The target is a putative OsmC-like protein from Kutzneria, and the sequence below may be just one domain of it. Proteins of this family are best known for helping bacteria break down organic peroxides.

Target sequence: MTVSVQRVGEGRFVARTASGATVDVGGPGFSPVELLEAALAACAAMTAEQLITRRAGADSTFTVVATGAEAEHEVRGVDVAFDLPADEPLATVVPRAVARACKVSRTVEHGAPVAVHLRPE

What does the site offer a binder? At its center is a strand running from Gly77 to Asp83, with nonpolar side chains such as Val80 and Phe82 and exposed backbone. Beside it, helices contribute Leu90, Ala91, Val94 and Val98. Charge sits around this greasy middle: Arg76, Asp79, Asp83 and Glu88.

The binder is a nanobody, numbered here straight along its chain.

Starting design: QVQLQESGGGLVQAGGSLTLSCAVSGLTFSDAVVGWFRQAPGKEREFVAAILVRVDFTYYTDSVKGRFTISRDNAKNTVFLQMNSLKPEDTAVYYCAARRLGFGIFLSARSSYAYWGQGTQVTVSS

Predicted starting complex, target first:
């Protein structure tokens, strides 16, 4: 899956997927750190969805809150919390399921190489 | 090492108000999740409210929504529970609980919390 980010004005960018979904970046839109937080929250929510809805019903709503701890030049970690009515079995199972099955959280936790290229040398 | 000190409990008439305080020491306050739980005689300890201190995100059990407000004072490393429109059903020992932020936490589950205060009695008379 490929994402592009296009500058559309001063400090304003639009991120696009191949399917045409868009997100505003910069200014009133998302920051890059907020996009990282959103990816982690969404991954946790999607991984946990059926576990939660099987117990709470297909029409249940819930919020996943991601918060990043920033240092001078990096995000030191991102924490993720669920706001659901008390359910001790879910509170045990969901963190395990997310840790095991969420590719985004596993990639962030283990680290991955990042390369920046303008052109081949 | 981590210590939670509750205060502010007491006897109050139905319809009245109380403010509970939880002073947090031994962990970085901005990294804390702080919750209030309560235990009435003969019942299990139940969730009341929680706050993610860093972002001031709050969550409440349904029976207290609109009556209770959880808040924080970062300068004092203290979390508050403002309880308004108190009912006899609110009579319980109220516990402050805390943990560090983590991945996949359920705010409402008592098993999510590692540190607990001693509790403060709230009694609401009719």
């Amino acid at each position: 899956m490929t994402v592009s980010v296009q500058r559309v004005g001063e400090g304003r960018f639009v991120a696009r997927t191949a399917s045409g979904a868009t997100v505003d970046v910069g200014g009133p839109g998302f920051s890059p750190v907020e996009l990282l937080e959103a990816a982690l929250a969404a991954c946790a929510a999607m991984t946990a969805e059926q576990l939660i809805t099987r117990r709470a019903g297909a029409d249940s709503t819930f919020t996943v809150v991601a918060t990043g701890a920033e240092a001078e030049h990096e995000v030191r970690g991102v924490d993720v919390a669920f706001d659901l009515p008390a359910d001790e079995p879910l509170a045990t199972v969901v963190p395990r399921a997310v840790a095991r099955a969420c590719k985004v959280s596993r990639t962030v936790e283990h680290g991955a190489p990042v390369a920046v290229h303008l052109r081949p040398e | 090492q981590v210590q939670l000190q509750e205060s502010g409990g007491g006897l109050v008439q139905a319809g009245g108000s109380l403010t509970l305080s939880c002073a947090v020491s031994g962990l970085t306050f901005s990294d804390a999740v702080v919750g209030w739980f309560r235990q009435a005689p003969g019942k299990e300890r139940e969730f009341v409210a929680a706050i993610l201190v860093r972002v001031d995100f709050t969550y409440y059990t349904d029976s207290v929504k609109g009556r209770f407000t959880i808040s924080r004072d970062n300068a004092k490393n203290t979390v508050f529970l403002q309880m308004n429109s108190l009912k006899p059903e609110d009579t319980a020992v109220y516990y402050c609980a805390a943990r560090r932020l983590g991945f996949g936490i359920f705010l409402s589950a008592r098993s999510s919390y590692a540190y607990w205060g001693q509790g403060t009695q709230v009694t609401v008379s009719s």

In its modelled pose, the third loop (CDR3) lies along the target's strand and shares backbone hydrogen bonds with Val80 and Phe82, while the second loop (CDR2) covers Val65, Ala69 and Asp83. Everything here is computed, not measured: structures come from a prediction model, and each effect on binding is judged from how that model scored the interface. The starting design is the first "working design", and a variant replaces it only when predicted to bind better.

Begin with Phe57→Leu in CDR2, plus Leu101→Asn and Leu107→Trp in CDR3. Phe57 packs on the target's Val65 and Asp83, Leu101 on Asp79, and Leu107 on Ala81, Phe82 and Asp83. What are these substitutions likely to do to binding? Likely diminish it, by the prediction, so the working design stays. The variant's pose is too uncertain to read new contacts. One possible reason is that Trp is much bulkier than the Leu it replaces at 107.

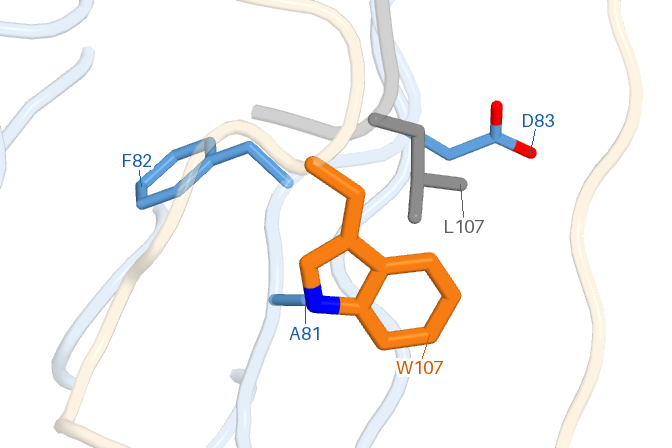
Leu107→Trp, with the old side chain in gray, the new one in orange and the target's Ala81, Phe82 and Asp83 in blue. Throughout, dashed lines are the polar contacts of just the one model drawn; some don't hold up in repeat predictions, and the text doesn't count them.

Now take Phe57→Ile with Phe103→Leu. Phe103, in CDR3, packs on the target's Val80, Val98 and Ser105. Would one expect this variant to bind the target less well than the working design? Yes, the model predicts weaker binding, and neither substitution is kept. No reliable contacts can be given for the new residues, but both positions lose an aromatic ring, which may cost packing.

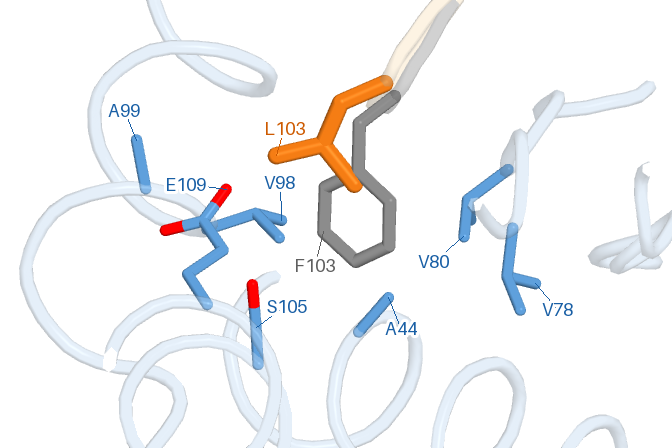
Phe103→Leu, with the target's Val80, Val98 and Ser105 among the residues drawn.

Three CDR3 substitutions come next: Leu101→Val, Phe103→Leu and Ile105→Leu. Ile105 packs on the target's Ala81 and shares backbone hydrogen bonds with Val80 and Phe82. If this variant were made, would it lose grip on the target? Yes, its grip is predicted to loosen, and the working design is unchanged. The model doesn't settle on a trustworthy pose. All three replacements are still nonpolar, so greasiness alone doesn't explain the drop; the lost ring at 103 may contribute.

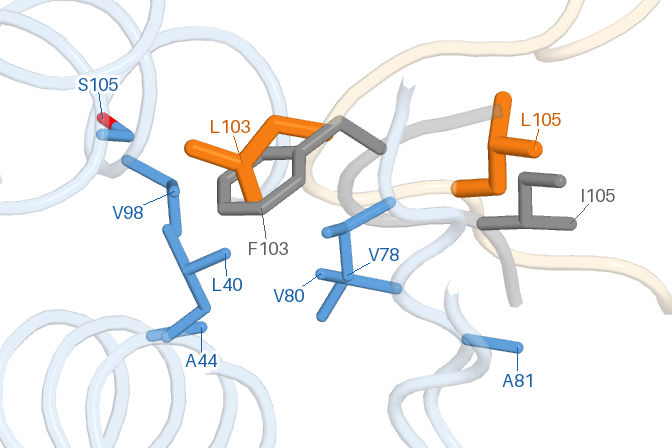
Phe103→Leu and Ile105→Leu, with the target's Val80, Ala81 and Val98 among the residues drawn.

Consider Leu107→Ile, Ala109→Ile and Ser111→Val, all in CDR3. Ala109 only grazes the target's Glu88 and Ala91, whereas Ser111 hydrogen-bonds to Glu88 through its backbone and makes a further hydrogen bond to that residue. Is this variant a stronger binder than the working design? No, it is predicted to be weaker, and it is set aside. Its own contacts remain unclear. Val has no hydroxyl, so it can't replace the hydrogen bonding of Ser's side chain, a plausible part of the loss.

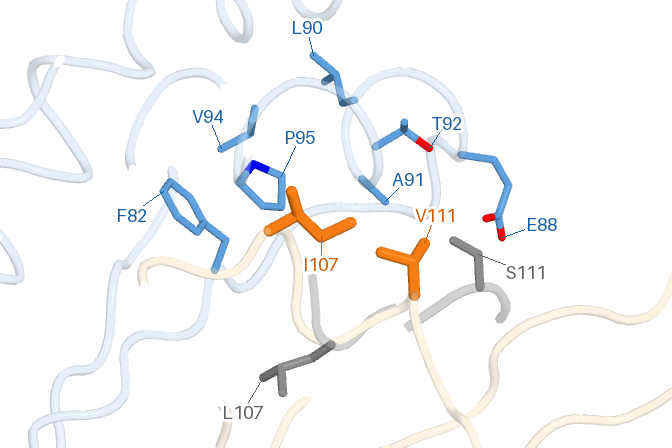
Leu107→Ile and Ser111→Val, laid onto the earlier design's pose, with the target's Phe82, Glu88 and Ala91 among the residues drawn.

In CDR2, pair Phe57→Ile with Tyr59→Trp. Tyr59 packs on the target's Asp83 and Leu84, and its side chain hydrogen-bonds to Leu84's backbone. Is the interaction with the target likely to be reinforced? No, it is likely undermined, according to the model, and the earlier residues remain. The new arrangement can't be read with confidence. Ile57 again gives up an aromatic ring beside Val65 and Asp83, which may matter, though Trp59 could share the blame.

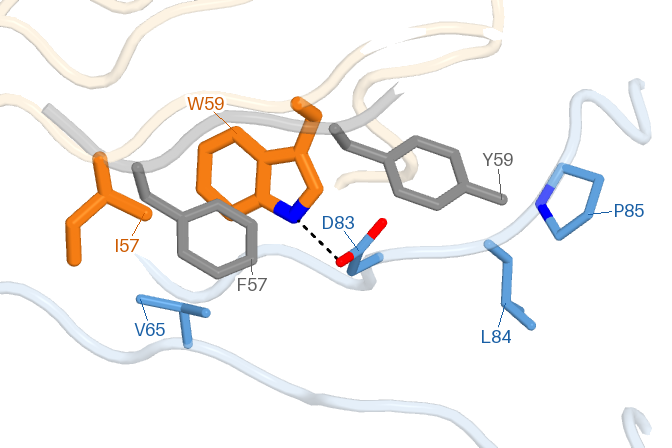
Tyr59→Trp and Phe57→Ile, with the target's Val65, Asp83, Leu84 and Pro85 drawn.

Next, Tyr59→His, Ile105→Leu and Ser111→Gly are made together, at positions touching Leu84, the central strand and Glu88 on the target. What are they likely to do to binding? Likely diminish it, in the model's view, and none is carried forward. There are no dependable new contacts to compare. Gly111 has no side chain with which to hydrogen-bond to Glu88, one likely contributor.

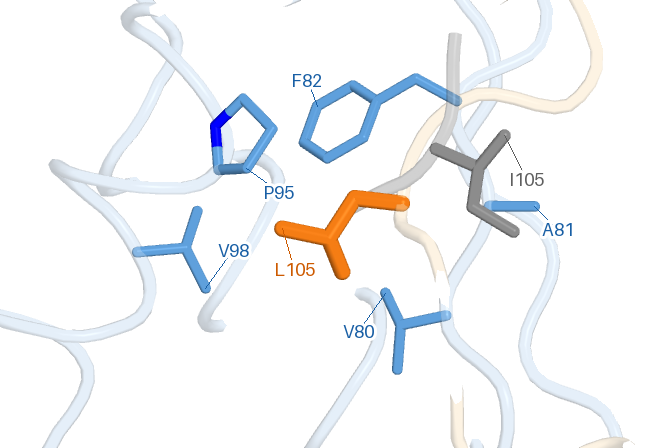
Ile105→Leu, with the target's Val80, Ala81, Phe82, Pro95 and Val98 drawn.

How about Phe103→Gly, Ile105→Trp and Ser112→Asp? The first two residues sit against the target's strand, and Ser112 makes only slight contact with Ala91. Would one expect this variant to bind the target less well than the working design? Yes, its binding is predicted to be weaker, so the working design holds. The modelled placement is too doubtful to interpret in detail. Gly103 has no side chain to fill the space by Val80 and Val98, which probably hurts.

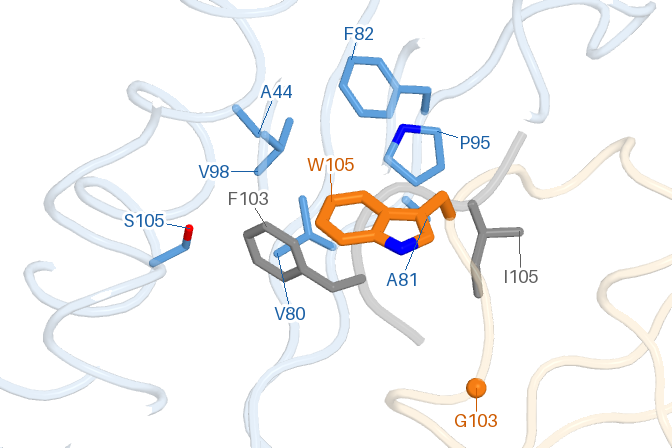
Ile105→Trp and Phe103→Gly, with the target's Val80, Ala81 and Val98 among the residues drawn.

Then come Tyr59→Ile, Leu101→Phe and Phe106→Met. Tyr59 has the contacts with Asp83 and Leu84 already described, Leu101 packs on Asp79, and Phe106 fills a pocket formed by the target's Phe82, Leu84, Leu90, Ala91 and Val94. If this variant were made, would it lose grip on the target? No, its grip is predicted to tighten, and all three substitutions enter the working design. Ile59 keeps only Asp83, Phe101 still meets Asp79, and Met106 touches everything Phe106 did. Some contacts from Leu107 and Ser108 disappear too, so the listed contacts don't explain the gain.

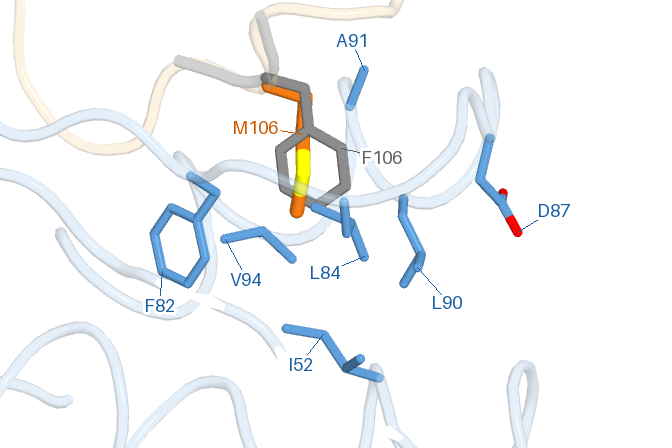
Phe106→Met, with the target's Phe82, Leu84, Leu90, Ala91 and Val94 among the residues drawn.

Back in CDR2, try Leu52→Met and Val55→Gln. Leu52 packs on the target's Val65, and Val55 on Thr67. Is this variant a stronger binder than the working design? No, it is predicted to be much weaker, and both original residues stay. The model offers no secure pose. Gln55 is longer and polar where Val made a compact nonpolar contact, a possible cause, though Met52 isn't cleared.

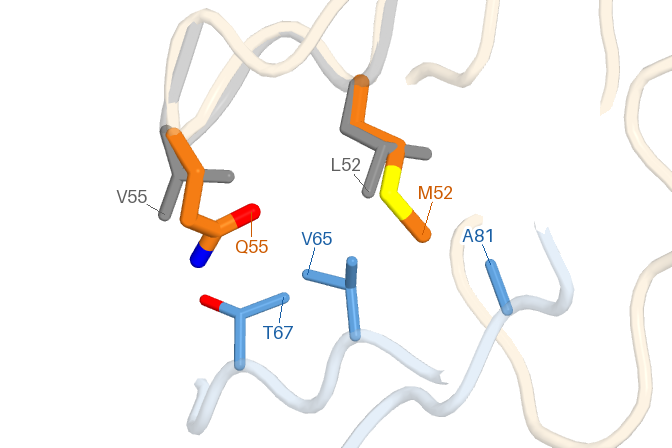
Leu52→Met and Val55→Gln, laid onto the earlier design's pose, with the target's Val65, Thr67 and Ala81 drawn.

Consider Arg54→Leu, Gly102→His and Phe103→Arg. In the working design, Arg54 packs on the target's Ala69 and forms a salt bridge with Asp79, while Gly102 shares backbone hydrogen bonding with Val80. Is the interaction with the target likely to be reinforced? No, it is likely to be badly undermined, the model suggests, and the working design is kept. Which contacts survive is uncertain. Arg103 would bring charge to a largely nonpolar spot by Val80 and Val98, a reasonable suspect.

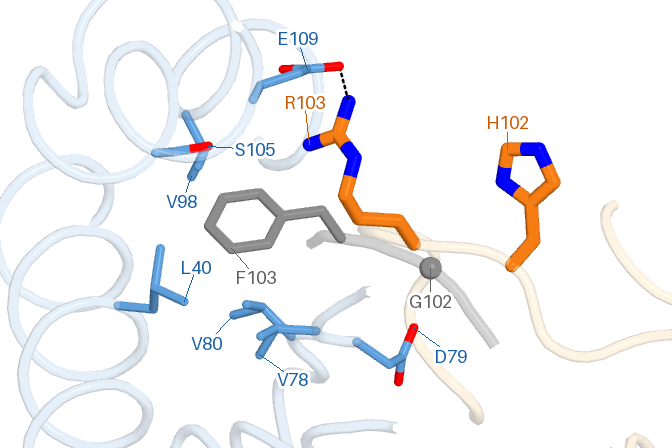
Phe103→Arg and Gly102→His, with the target's Asp79, Val80 and Val98 among the residues drawn.

Take Leu52→Asn, Phe101→Lys and Ile105→Leu, at positions facing the target's Val65, Asp79 and Ala81. What are these likely to do to binding? Likely diminish it, and by a wide margin in the prediction; nothing is carried forward. The resulting pose is not dependable. Lys101 might have been expected to suit acidic Asp79, so charge there doesn't explain the loss. Polar Asn52 against nonpolar Val65 may be part of it.

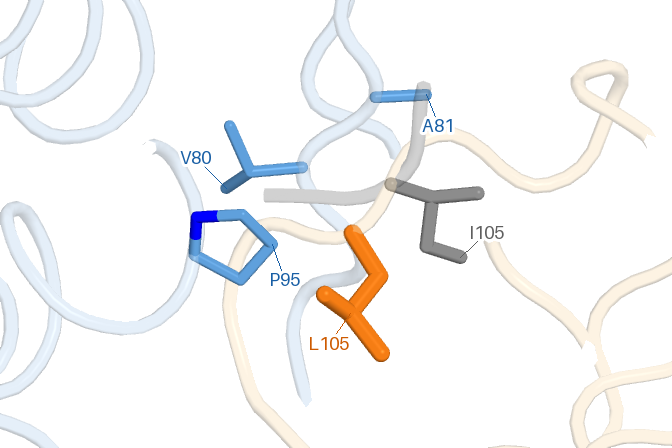
Ile105→Leu, with the target's Val80, Ala81 and Pro95 drawn.

Along the middle of CDR3, make Gly104→Val, Ile105→Val and Leu107→Lys. Gly104 shares backbone hydrogen bonding with the target's Val80; Leu107 does so with Phe82 and packs on Ala81. Would one expect this variant to bind the target less well than the working design? Yes, the model predicts far weaker binding, and the working design goes on as before. The variant's contacts can't be assigned with confidence. Lys107 places a charge where Leu met nonpolar Ala81, which may be costly.

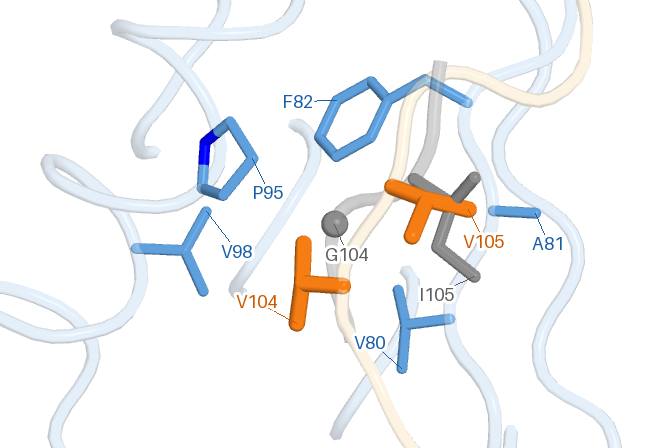
Ile105→Val and Gly104→Val, with the target's Val80, Ala81, Phe82, Pro95 and Val98 drawn.

Now combine Arg54→Asn, Met106→Trp and Ser111→Tyr. These replace the salt bridge to Asp79, the side chain in the pocket around Leu90, and the hydrogen-bonding partner of Glu88. If this variant were made, would it lose grip on the target? Yes, its grip is predicted to loosen greatly, so the three are dropped. No firm pose emerges. Trp106 is much larger than Met and may not fit the pocket, but the other two changes could also weigh in.

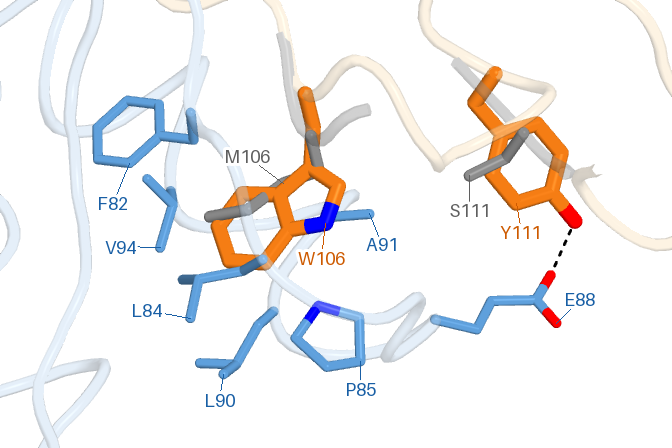
Met106→Trp and Ser111→Tyr, with the target's Phe82, Glu88, Leu90 and Val94 among the residues drawn.

Arg54→Asn can also be joined to Phe103→Tyr and Ala109→Trp, at the positions near Asp79, Val98 and Ala91 of the target. Is this variant a stronger binder than the working design? No, it is predicted to be far weaker, and the working design stands. The new side chains have no clear predicted resting place. Asn54 lacks the positive charge that Arg54 offers Asp79, one probable loss among several.

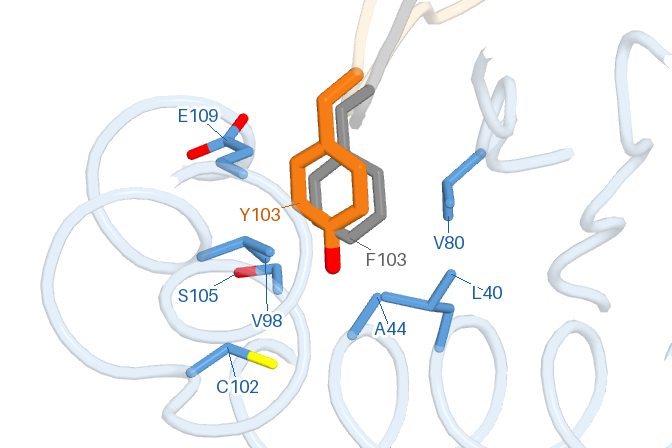
Phe103→Tyr, with the target's Leu40, Val80, Val98 and Ser105 among the residues drawn.

Next are Phe57→Tyr, Phe103→Trp and Met106→Leu. In the working design, Phe57 packs on Val65, Phe103 on Val80, Val98 and Ser105, and Met106 in the Leu90 pocket. Is the interaction with the target likely to be reinforced? Yes, it is likely reinforced, by the model's reckoning, and all three are carried forward. Tyr57 packs on Val65 and Asp83 and hydrogen-bonds to Asp83. Trp103 adds Leu40 and Ala99, Leu106 keeps the whole pocket, and Ile105 loses Ala81. Tyr's hydroxyl, giving Asp83 a polar partner, may help, but the three effects aren't separated.

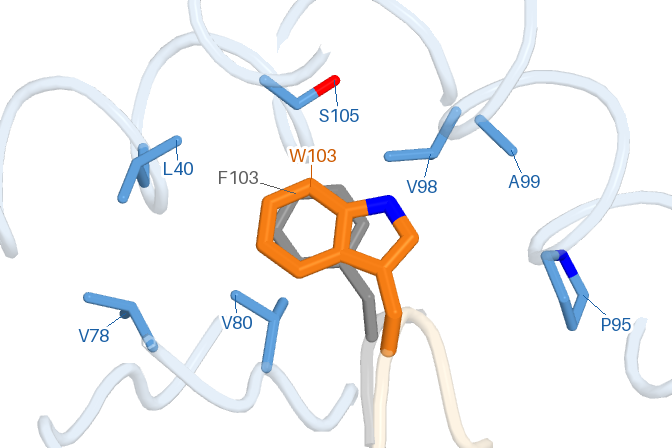
Phe103→Trp, with the target's Leu40, Val80, Val98 and Ala99 among the residues drawn.

From there, make Tyr57→Val, Gly104→Val and Leu106→Val. What are they likely to do to binding? Likely diminish it, and severely in the prediction, so Tyr57, Gly104 and Leu106 stay. This time the contacts can be read. Val57 keeps Val65 but loses Asp83; Val104 packs on Phe82, Pro95 and Val98 but gives up its backbone hydrogen bonding with Val80; Val106 no longer reaches Phe82 or Leu90. Val is smaller than Tyr or Leu, which fits the contacts lost at 57 and 106.

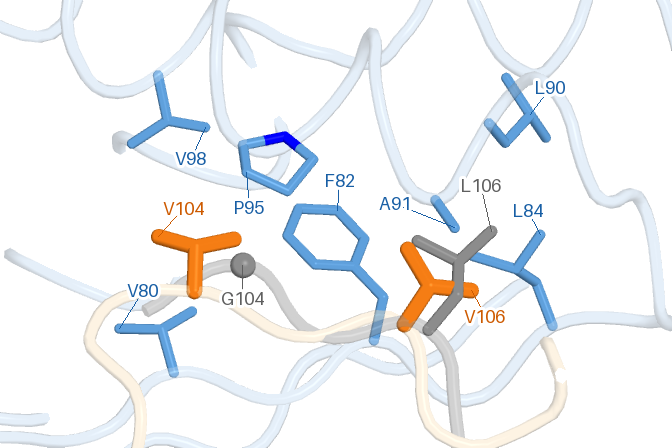
Leu106→Val and Gly104→Val, with the target's Val80, Phe82, Leu90 and Val98 among the residues drawn.

Finally, pair Leu52→Ile with Trp103→Phe. Leu52 packs on the target's Val65 and Ala81, and Trp103 on Leu40, Val80, Val98, Ala99 and Ser105. Would one expect this variant to bind the target less well than the working design? No, the model predicts much better binding, and both substitutions are kept. Ile52 packs on Val65 and Thr67, while Phe103 trades Ala99 for Cys102. Elsewhere, the binder's Asp31 (in CDR1) and Arg99 form salt bridges with Arg76 and Asp79. Arg54 loses its own to Asp79 and sits near like-charged Arg76. The net gain in charge pairing may contribute.

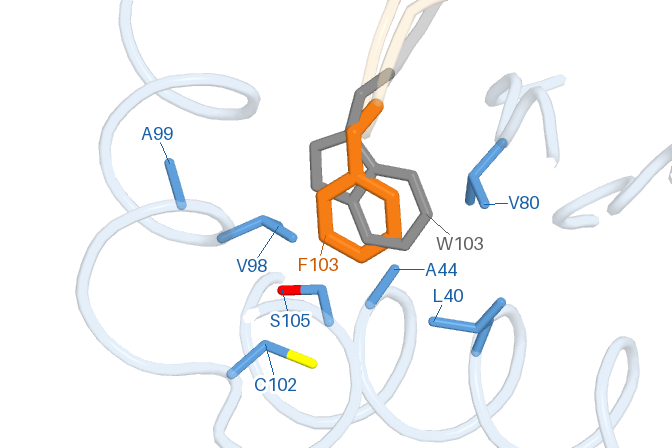
Trp103→Phe, with the target's Leu40, Val80, Val98 and Cys102 among the residues drawn.

That last variant is the best design overall, predicted to bind far better than the starting one. It differs from the start by Leu52→Ile, Phe57→Tyr, Tyr59→Ile, Leu101→Phe and Phe106→Leu; position 103 is back to its original Phe.

Final design: QVQLQESGGGLVQAGGSLTLSCAVSGLTFSDAVVGWFRQAPGKEREFVAAIIVRVDYTIYTDSVKGRFTISRDNAKNTVFLQMNSLKPEDTAVYYCAARRFGFGILLSARSSYAYWGQGTQVTVSS

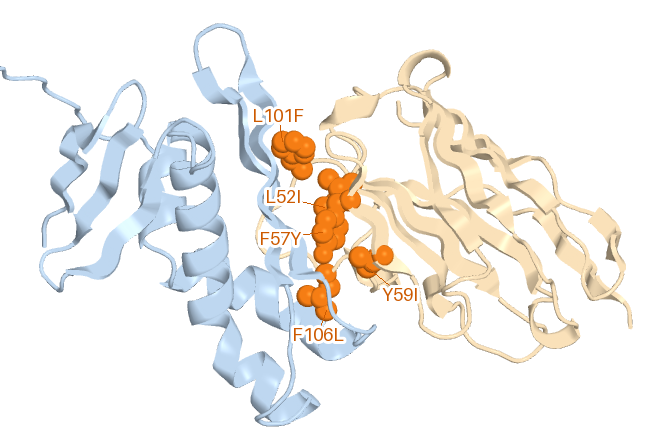
The whole final complex, with the target in pale blue, the binder in pale orange and the side chains that differ from the start as orange spheres.

So what does this target want from a binder? The predictions favor a CDR3 that lies along the Val80–Phe82 strand, with Gly at 104, where both variants carrying Val were predicted to be far weaker, and Ile at 105, where Leu, Val and Trp all came with predicted losses. They favor Phe at 103 beside Val80 and Val98: Leu, Gly, Arg and Tyr appeared only in variants predicted to be weaker, while Trp was part of one predicted gain before Phe returned in a larger one. The pocket around Leu90 seems to suit a mid-sized, flexible nonpolar residue at 106, Leu or Met, better than bulky Trp or short Val. Leu is favored at 107.

In CDR2, the predictions favor Tyr at 57, which can both pack and hydrogen-bond to Asp83, over Leu, Ile or Val. They also favor nonpolar Ile at 52 and 59, and Val at 55. At the charged rim, they favor keeping Arg54 and Ser111, along with Arg99 facing Asp79 and Arg110 facing Glu88, though the last two were never varied. They favor avoiding polar or charged residues against the nonpolar center, and oversized ones in its pockets. Since every variant combined substitutions, these remain leanings about each position, not proof.